Designing a nanobody against a Pseudomonas short-chain dehydrogenase

How does a binder grip a surface that offers acidic side chains, a few small hydrophobic patches and exposed backbone? This site on a Pseudomonas short-chain dehydrogenase spans helices and a proline-containing tail, so charge, shape and hydrogen bonding must be satisfied together. All structures and binding effects here are model predictions, and experiments might tell a different story.

Target sequence: MVPNLDSETLLANASQDLASVQALTVHLAFEVDGSHRDVALGICRILEGVQLMVDRMLDLYEVPEPE

Starting nanobody: QVQLVESGGGPVEAGGSLRLSCAASGRTVVYLLTAWFRQAPGKEREFLSVLKITGRLLSIADSVKGRFTMSRDPAKITVYLQMNGLKPEDTAVYYCAAARSSSRYSASSEEAYDDWGQGTQVTVSS

This is the structural model for those sequences.
């Protein structure tokens, strides 16, 4: 953890990493068949849930708007 | 070295549609915010829209509301500007801009953004 990173920046990085892992896992699902494909797709569903949680937390942070 | 690259511009007839794309080339950089601006000939650069990395639309200019929409791909690599119902006054160079973190500047302000693309020309003919 870099001492000068804030929570919003850490969450943004986590959000990107989760999106990347999901893309990799989808690719794996296309490379395998049968029960291995079912496992890969199950992993994708778990990752989607985690993505939603991280993005929801990130959306709690406000961005300055013009008044 | 990071370079934002816009694509999808070109000539289009009035009433038509275009979809612009913005993606980083080179090293991967995580952007919290990605925005579109445009600059018509002889005018100042105008803010259009800004999207948070989560896919949340934070703001869109009244001049294009209802005609333009902003989105991104599920892998969070590419950000899009869908332009419908194009008019000759939409003729401009369209710029993508992105910020790695929040700043004290308004998200509609050019100073909020760390990296900019070179722009892509959109020309709407009647």
């Amino acid at each position: 953890m870099v001492p000068n990173l804030d929570s919003e920046t850490l969450l943004a990085n986590a959000s990107q990493d989760l999106a990347s892992v999901q893309a990799l896992t989808v690719h794996l699902a296309f490379e395998v068949d049968g029960s291995h494909r079912d496992v890969a797709l199950g992993i994708c569903r778990i990752l989607e849930g985690v993505q939603l949680m991280v993005d929801r937390m990130l959306d709690l942070y406000e961005v300055p708007e013009p008044e | 070295q990071v370079q934002l690259v816009e694509s999808g511009g070109g000539p289009v007839e009035a009433g038509g549609s275009l979809r612009l794309s913005c993606a980083a080339s080179g090293r991967t950089v995580v952007y919290l915010l990605t925005a579109w601006f445009r600059q018509a000939p002889g005018k100042e650069r105008e803010f259009l829209s800004v999207l948070k990395i989560t896919g949340r639309l934070l703001s869109i200019a009244d001049s294009v509301k209802g005609r333009f929409t902003m989105s991104r791909d599920p892998a969070k690599i590419t950000v899009y500007l869908q332009m419908n119902g194009l008019k000759p006054e939409d003729t401009a160079v369209y710029y993508c801009a992105a910020a790695r973190s929040s700043s004290r500047y308004s998200a509609s302000s050019e100073e909020a953004y760390d990296d900019w693309g070179q722009g892509t020309q959109v020309t709407v003919s009647s």

Numbering is sequential along each chain, with no antibody scheme. Mutations are always in the binder, and each variant is compared with the parent, the best design so far.

1. What do Val30→Asn and Leu33→Val do in CDR1? Predicted binding is much weaker. In the parent, Val30 rests against the target's Ala12, Asn13 and Gln16, and Leu33 against its Val63. Both mutations reduce hydrophobic surface, but the variant has no reliable pose to show which matters.

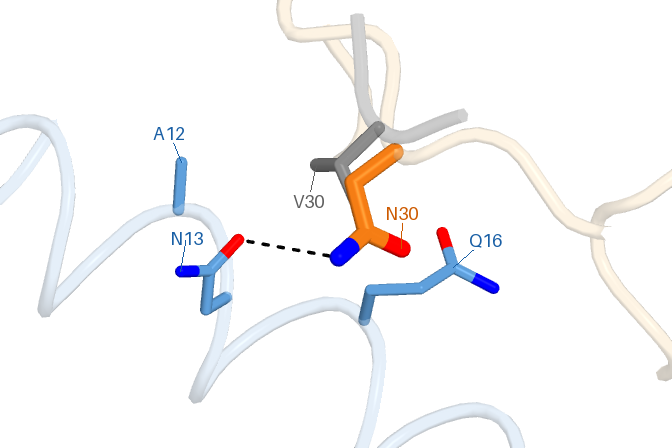
Val30→Asn beside target Ala12, Asn13 and Gln16, with the old side chain gray, the new one orange and target residues blue. Here and below, any dashes link polar atoms that lie close in one sampled model; only those that persist from model to model count as bonds in the text.

2. How about Lys52→Phe in CDR2 with Ser106→Arg in CDR3? The pair brings a large predicted loss. Lys52 hydrogen-bonds to the backbone of target Leu58 and Tyr61, which a phenyl ring cannot do, while Ser106 only grazes the tail. The lost donor is a plausible cause, though the variant cannot be placed with confidence.

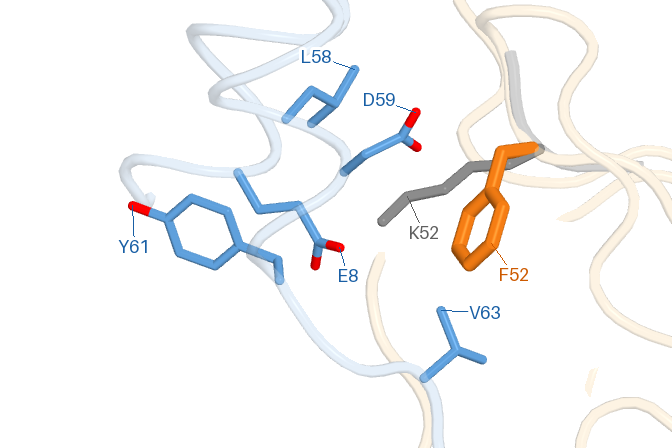
Lys52→Phe overlaid on the parent's pose, near target Leu58, Asp59 and Tyr61.

3. And Lys52→Trp with Leu32→Gln? This is predicted to be severely damaging, and no dependable complex emerges. CDR1's Leu32 ordinarily lies against target Glu8. Glutamine makes that position polar, while tryptophan replaces a flexible, charged backbone partner with a rigid ring.

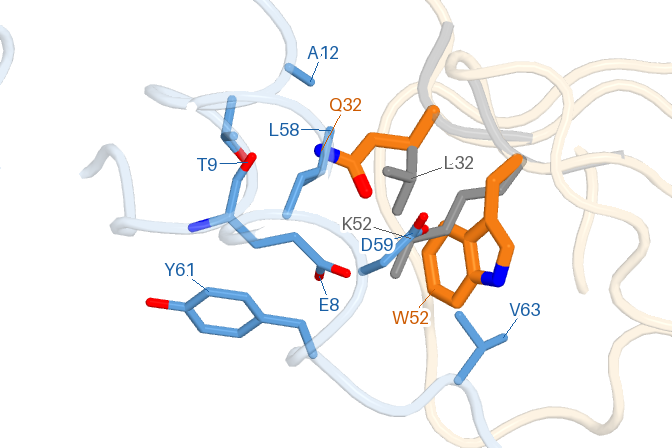
Lys52→Trp and Leu32→Gln on the parent's pose, near target Glu8, Leu58 and Tyr61.

4. What follows from Val30→Ile, Leu58→Arg and Ser103→Gly? The variant is inferior by the score. Isoleucine enlarges a helix contact, arginine puts charge where the binder's CDR2 Leu58 meets target Val63, and glycine may loosen CDR3 where it skims target Pro64. With the pose uncertain, the cause stays open.

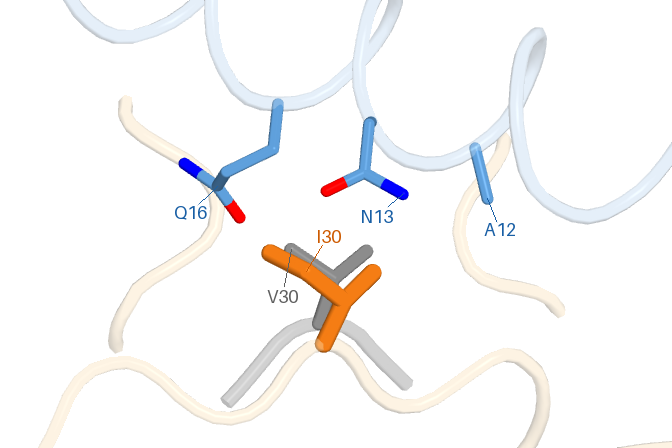
Val30→Ile with target Ala12, Asn13 and Gln16.

5. How do Thr54→Phe, Ser106→Val and Ala107→Trp fare? The variant is far less likely to bind, by the model, and finds no settled position. CDR2's Thr54 nestles among target Asp55, Leu58 and Asp59, hydrogen-bonding to the last, and Ala107 bonds backbone to backbone with target Pro64. Phenylalanine lacks threonine's hydroxyl and may be too bulky.

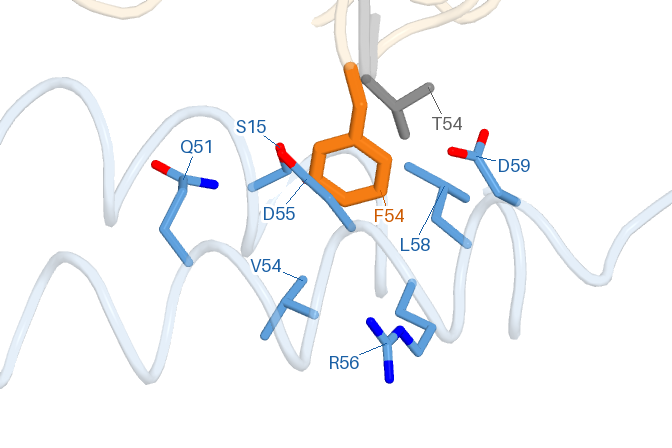
Thr54→Phe superimposed on the parent's pose, near target Asp55, Leu58 and Asp59.

6. What about Ser59→His in CDR2 with Ser108→Gly in CDR3? Predicted binding is stronger, and this becomes the parent. Ser59 has no steady partner, whereas histidine reaches target Pro66 as position 108 largely lets go of it. A flat ring may suit proline better than serine does, although neither mutation is tested alone.

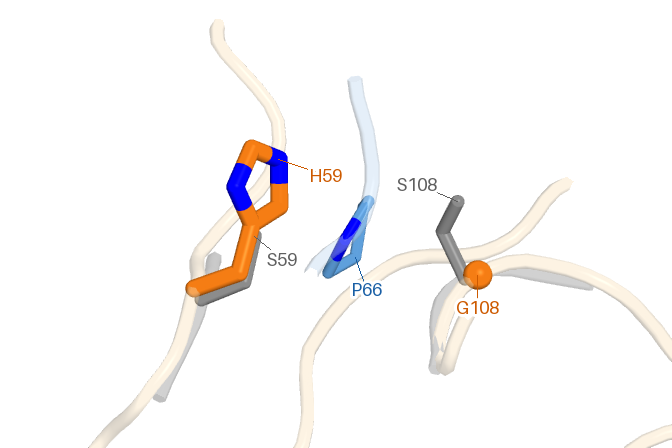
Ser59→His and Ser108→Gly around target Pro66.

7. Where do Ile53→Gln and Thr54→Trp lead? They lead to a steep predicted loss. The parent's Ile53 brushes target Ala12, Ser15, Gln16 and Leu58. Glutamine adds polarity there, and tryptophan may crowd the space Thr54 fills beside target Asp59, but no trustworthy pose confirms this.

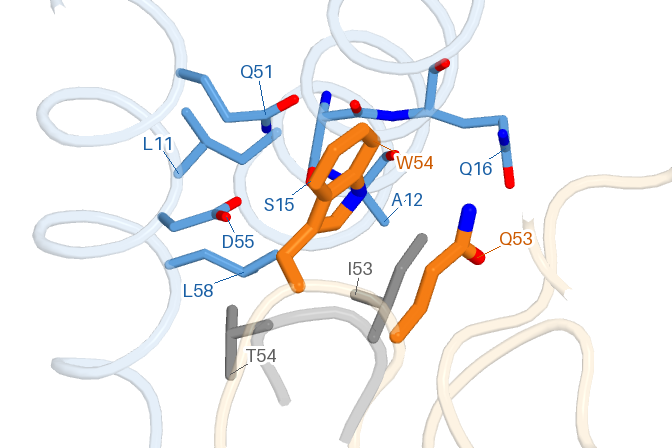
Thr54→Trp and Ile53→Gln laid onto the parent's pose, near target Ser15, Asp55 and Leu58.

8. What comes of Leu33→Met, Tyr105→Glu and Gly108→Thr? Predicted binding is weaker. Met33 keeps the contact with target Val63, Glu105 remains marginal, and Thr108 gains contact with target Pro66. However, the binder's framework Phe47 and its Ala107 lose that proline, and Lys52 no longer leans on target Leu58. The new contact may cost more than it supplies.

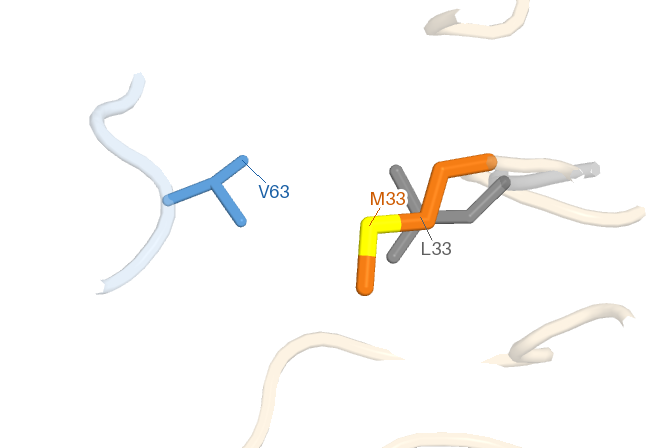
Leu33→Met next to target Val63.

9. How does the model judge Val30→His, Lys52→Met and Arg56→Lys? It ranks them far inferior, with no credible docking. The parent's Lys52 now also forms a salt bridge with target Asp59, whose backbone accepts a hydrogen bond from CDR2's Arg56. Methionine removes the charge at 52, lysine shortens the reach at 56, and histidine adds bulk against the helix.

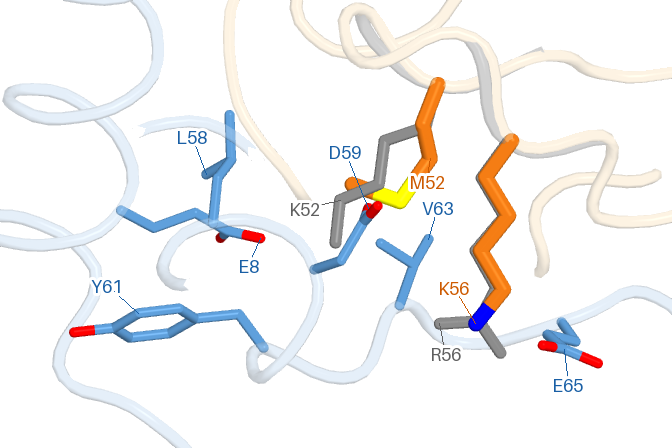
Lys52→Met and Arg56→Lys on the parent's pose, near target Leu58, Asp59 and Tyr61.

10. What happens with Val30→Thr and Ala107→Tyr? There is a large predicted gain, and both are carried forward. Threonine keeps valine's shape and contacts while adding a hydrogen bond to target Asn13. Tyrosine preserves the backbone bond to target Pro64 and spreads along the tail from Val63 to Pro66. The binder's Ile53 and Ser106 also gain contacts, while Phe47 and His59 release target Pro66. Either mutation could contribute.

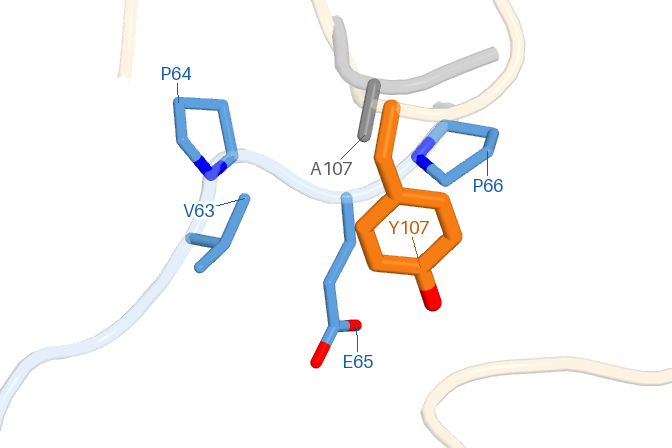
Ala107→Tyr along target Val63, Pro64, Glu65 and Pro66.

11. What is the effect of Ile53→Val with Tyr107→Met? Predicted binding is much weaker. The shorter valine keeps target Ala12 but loses Gln16, while methionine touches the same tail residues as tyrosine. Such modest contact changes do not explain so large a drop.

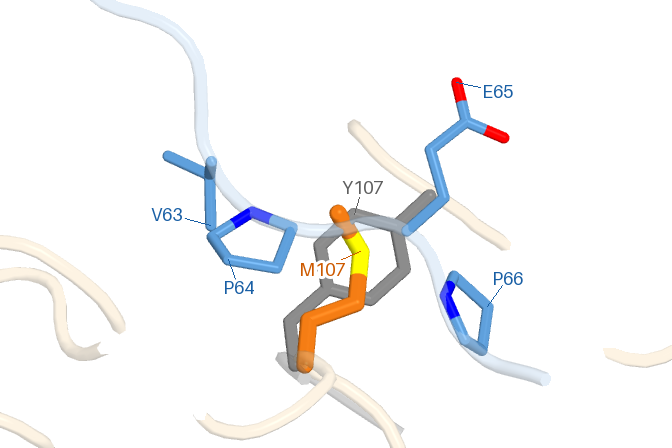
Tyr107→Met against the target's Val63 to Pro66.

12. And Ser102→Gly with Tyr107→Ala? This pair is predicted to be very damaging. Glycine forfeits the hydrogen bond from CDR3's Ser102 to target Glu8. Alanine retains the backbone bond to target Pro64 and touches Pro66, but covers less of the tail, and Ser106 loses its packing there. Weakening both CDR3 holds at once may be the trouble.

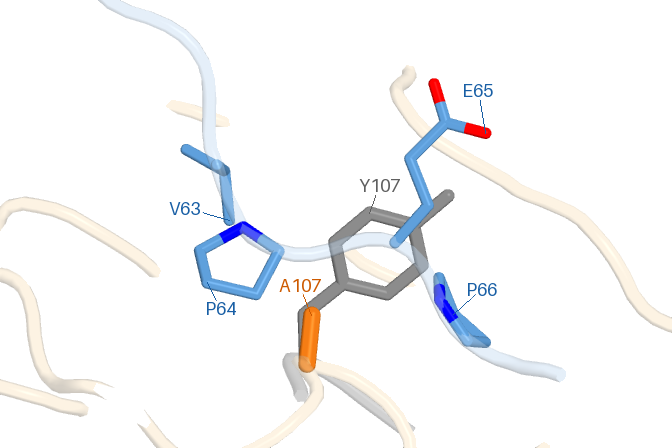
Tyr107→Ala beside the target's Val63 to Pro66.

13. What do Lys52→Arg, Thr54→Lys and Tyr107→Val produce? The result is far less likely to bind, by the model, and its pose is unreliable. Arginine keeps the charge at 52 but changes its geometry, lysine is much longer than Thr54, and valine offers the tail less surface. Charge alone appears insufficient near target Asp59.

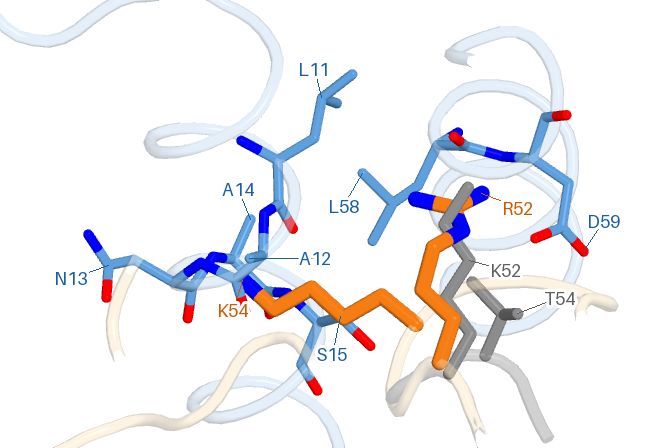
Lys52→Arg and Thr54→Lys overlaid on the parent's pose, near target Ser15, Leu58 and Asp59.

14. How does CDR3 respond to Ser102→Lys, Ser106→Arg and Tyr107→Arg? The predicted loss is large. Lys102 pairs with target Glu8, Arg107 with target Glu62, and Arg106 bonds to the backbone of target Pro66. Yet the backbone bond to target Pro64 disappears, the binder's Leu33 and Leu58 leave target Val63, and Lys52 drops its bond to target Tyr61 while gaining Glu8 and Glu62. The new salt bridges seem to come at the expense of fit.

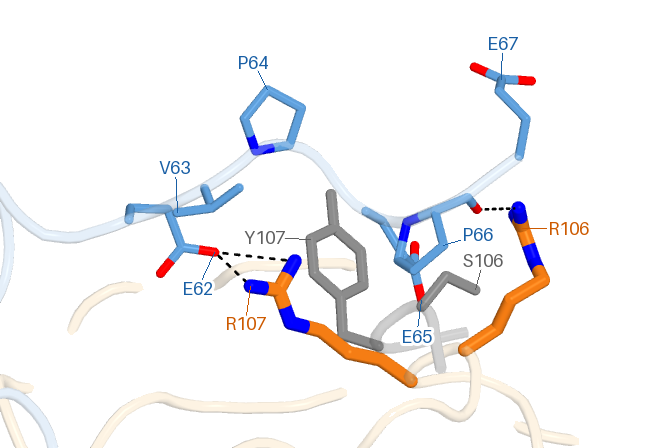
Tyr107→Arg and Ser106→Arg along the target's Glu62 to Glu67.

15. What about Leu58→Ala, Ser102→Arg and Tyr107→Ala? The combination is predicted to be advantageous and becomes the parent. Arg102 forms a salt bridge with target Glu8, bonds to the backbone of Glu62 and lies against Val63, linking helix and tail. Ala58 still touches target Val63, while Ala107 hardly does and gives up its backbone bond. The binder's Thr28 gains target Gln16 and Phe47 regains Pro66, though Leu33 loses Val63. Arginine's reach may make tyrosine dispensable, but its role is not isolated.

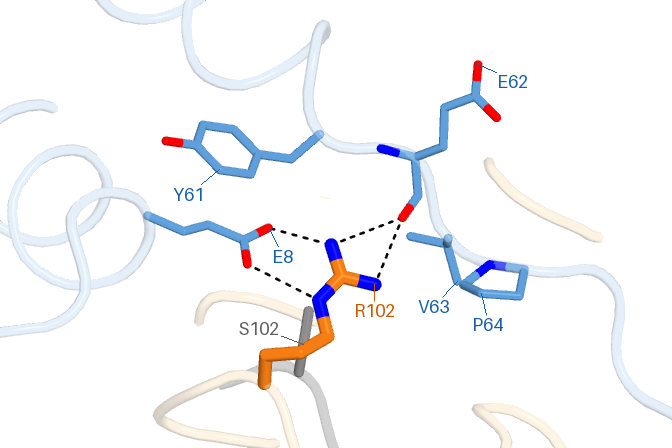
Ser102→Arg among target Glu8, Glu62 and Val63.

16. How do Thr54→Lys and Arg100→Gln compare? They are far inferior by the score, and the complex becomes uncertain. CDR3's Arg100 only skims target Thr9, whereas Thr54 is closely fitted against target Asp55, Leu58 and Asp59. Suspicion therefore falls on 54, as with the other large replacements there.

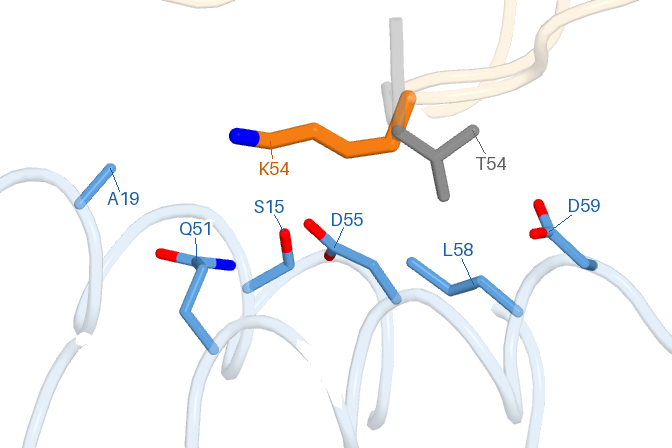
Thr54→Lys near target Asp55, Leu58 and Asp59.

17. What results from His59→Asp and Ser106→Asp? Predicted binding is much weaker. In this parent, His59 lies along the target's Val63 to Pro66 and hydrogen-bonds to the backbone of Val63 and Pro64. Aspartate holds none of this, and Phe47 loses target Pro66 too. Asp106 gains contact with target Glu65 and Pro66, and Ala107 recovers its backbone bond, but these apparently cannot compensate. The acidic tail may also repel the added charges.

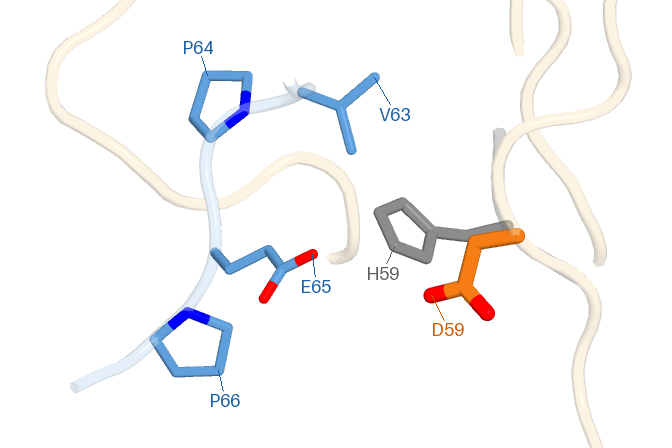
His59→Asp beside the target's Val63 to Pro66.

The best design is variant 15, carrying Val30→Thr, Leu58→Ala, Ser59→His, Ser102→Arg and Ser108→Gly, with position 107 back at alanine. Its predicted binding is much stronger than the starting nanobody's, and its interface is modelled with confidence.

Final sequence: QVQLVESGGGPVEAGGSLRLSCAASGRTVTYLLTAWFRQAPGKEREFLSVLKITGRLAHIADSVKGRFTMSRDPAKITVYLQMNGLKPEDTAVYYCAAARSRSRYSAGSEEAYDDWGQGTQVTVSS

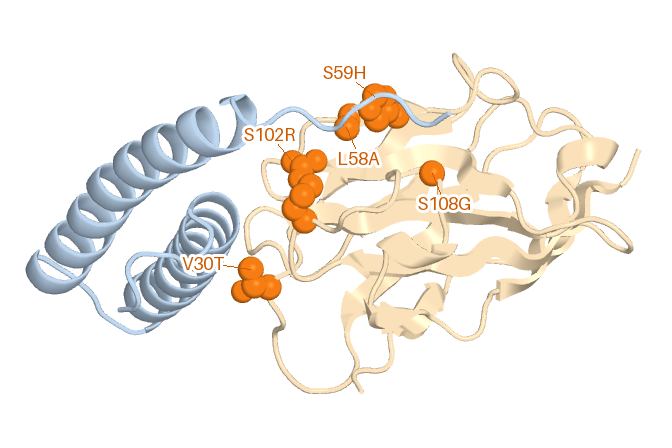
The final complex, with the target pale blue, the binder pale orange and side chains that differ from the start as orange spheres.

So what does this target want? On the helices, the predictions favor a compact hydrogen-bonding residue at binder position 30 facing target Asn13, hydrophobic support from Ile53, and Lys52, Thr54 and Arg56 gathered around target Asp59. Framework Ala75 and Lys76, never varied, add bonds to target Gln16, Ser15 and Asp55. Along the tail, they favor a ring that can hydrogen-bond, supplied by His59, with Phe47 against target Pro66 and Arg102 spanning target Glu8 and Glu62. Tyrosine at 107 suits the Ser102 designs, while alanine suffices alongside Arg102 and Ala58.

Since mutations always come in groups, the cautions are inferences. The predictions argue against replacing Lys52, enlarging Thr54, placing acids against the tail, or adding positive charges that disrupt the fit around target Val63.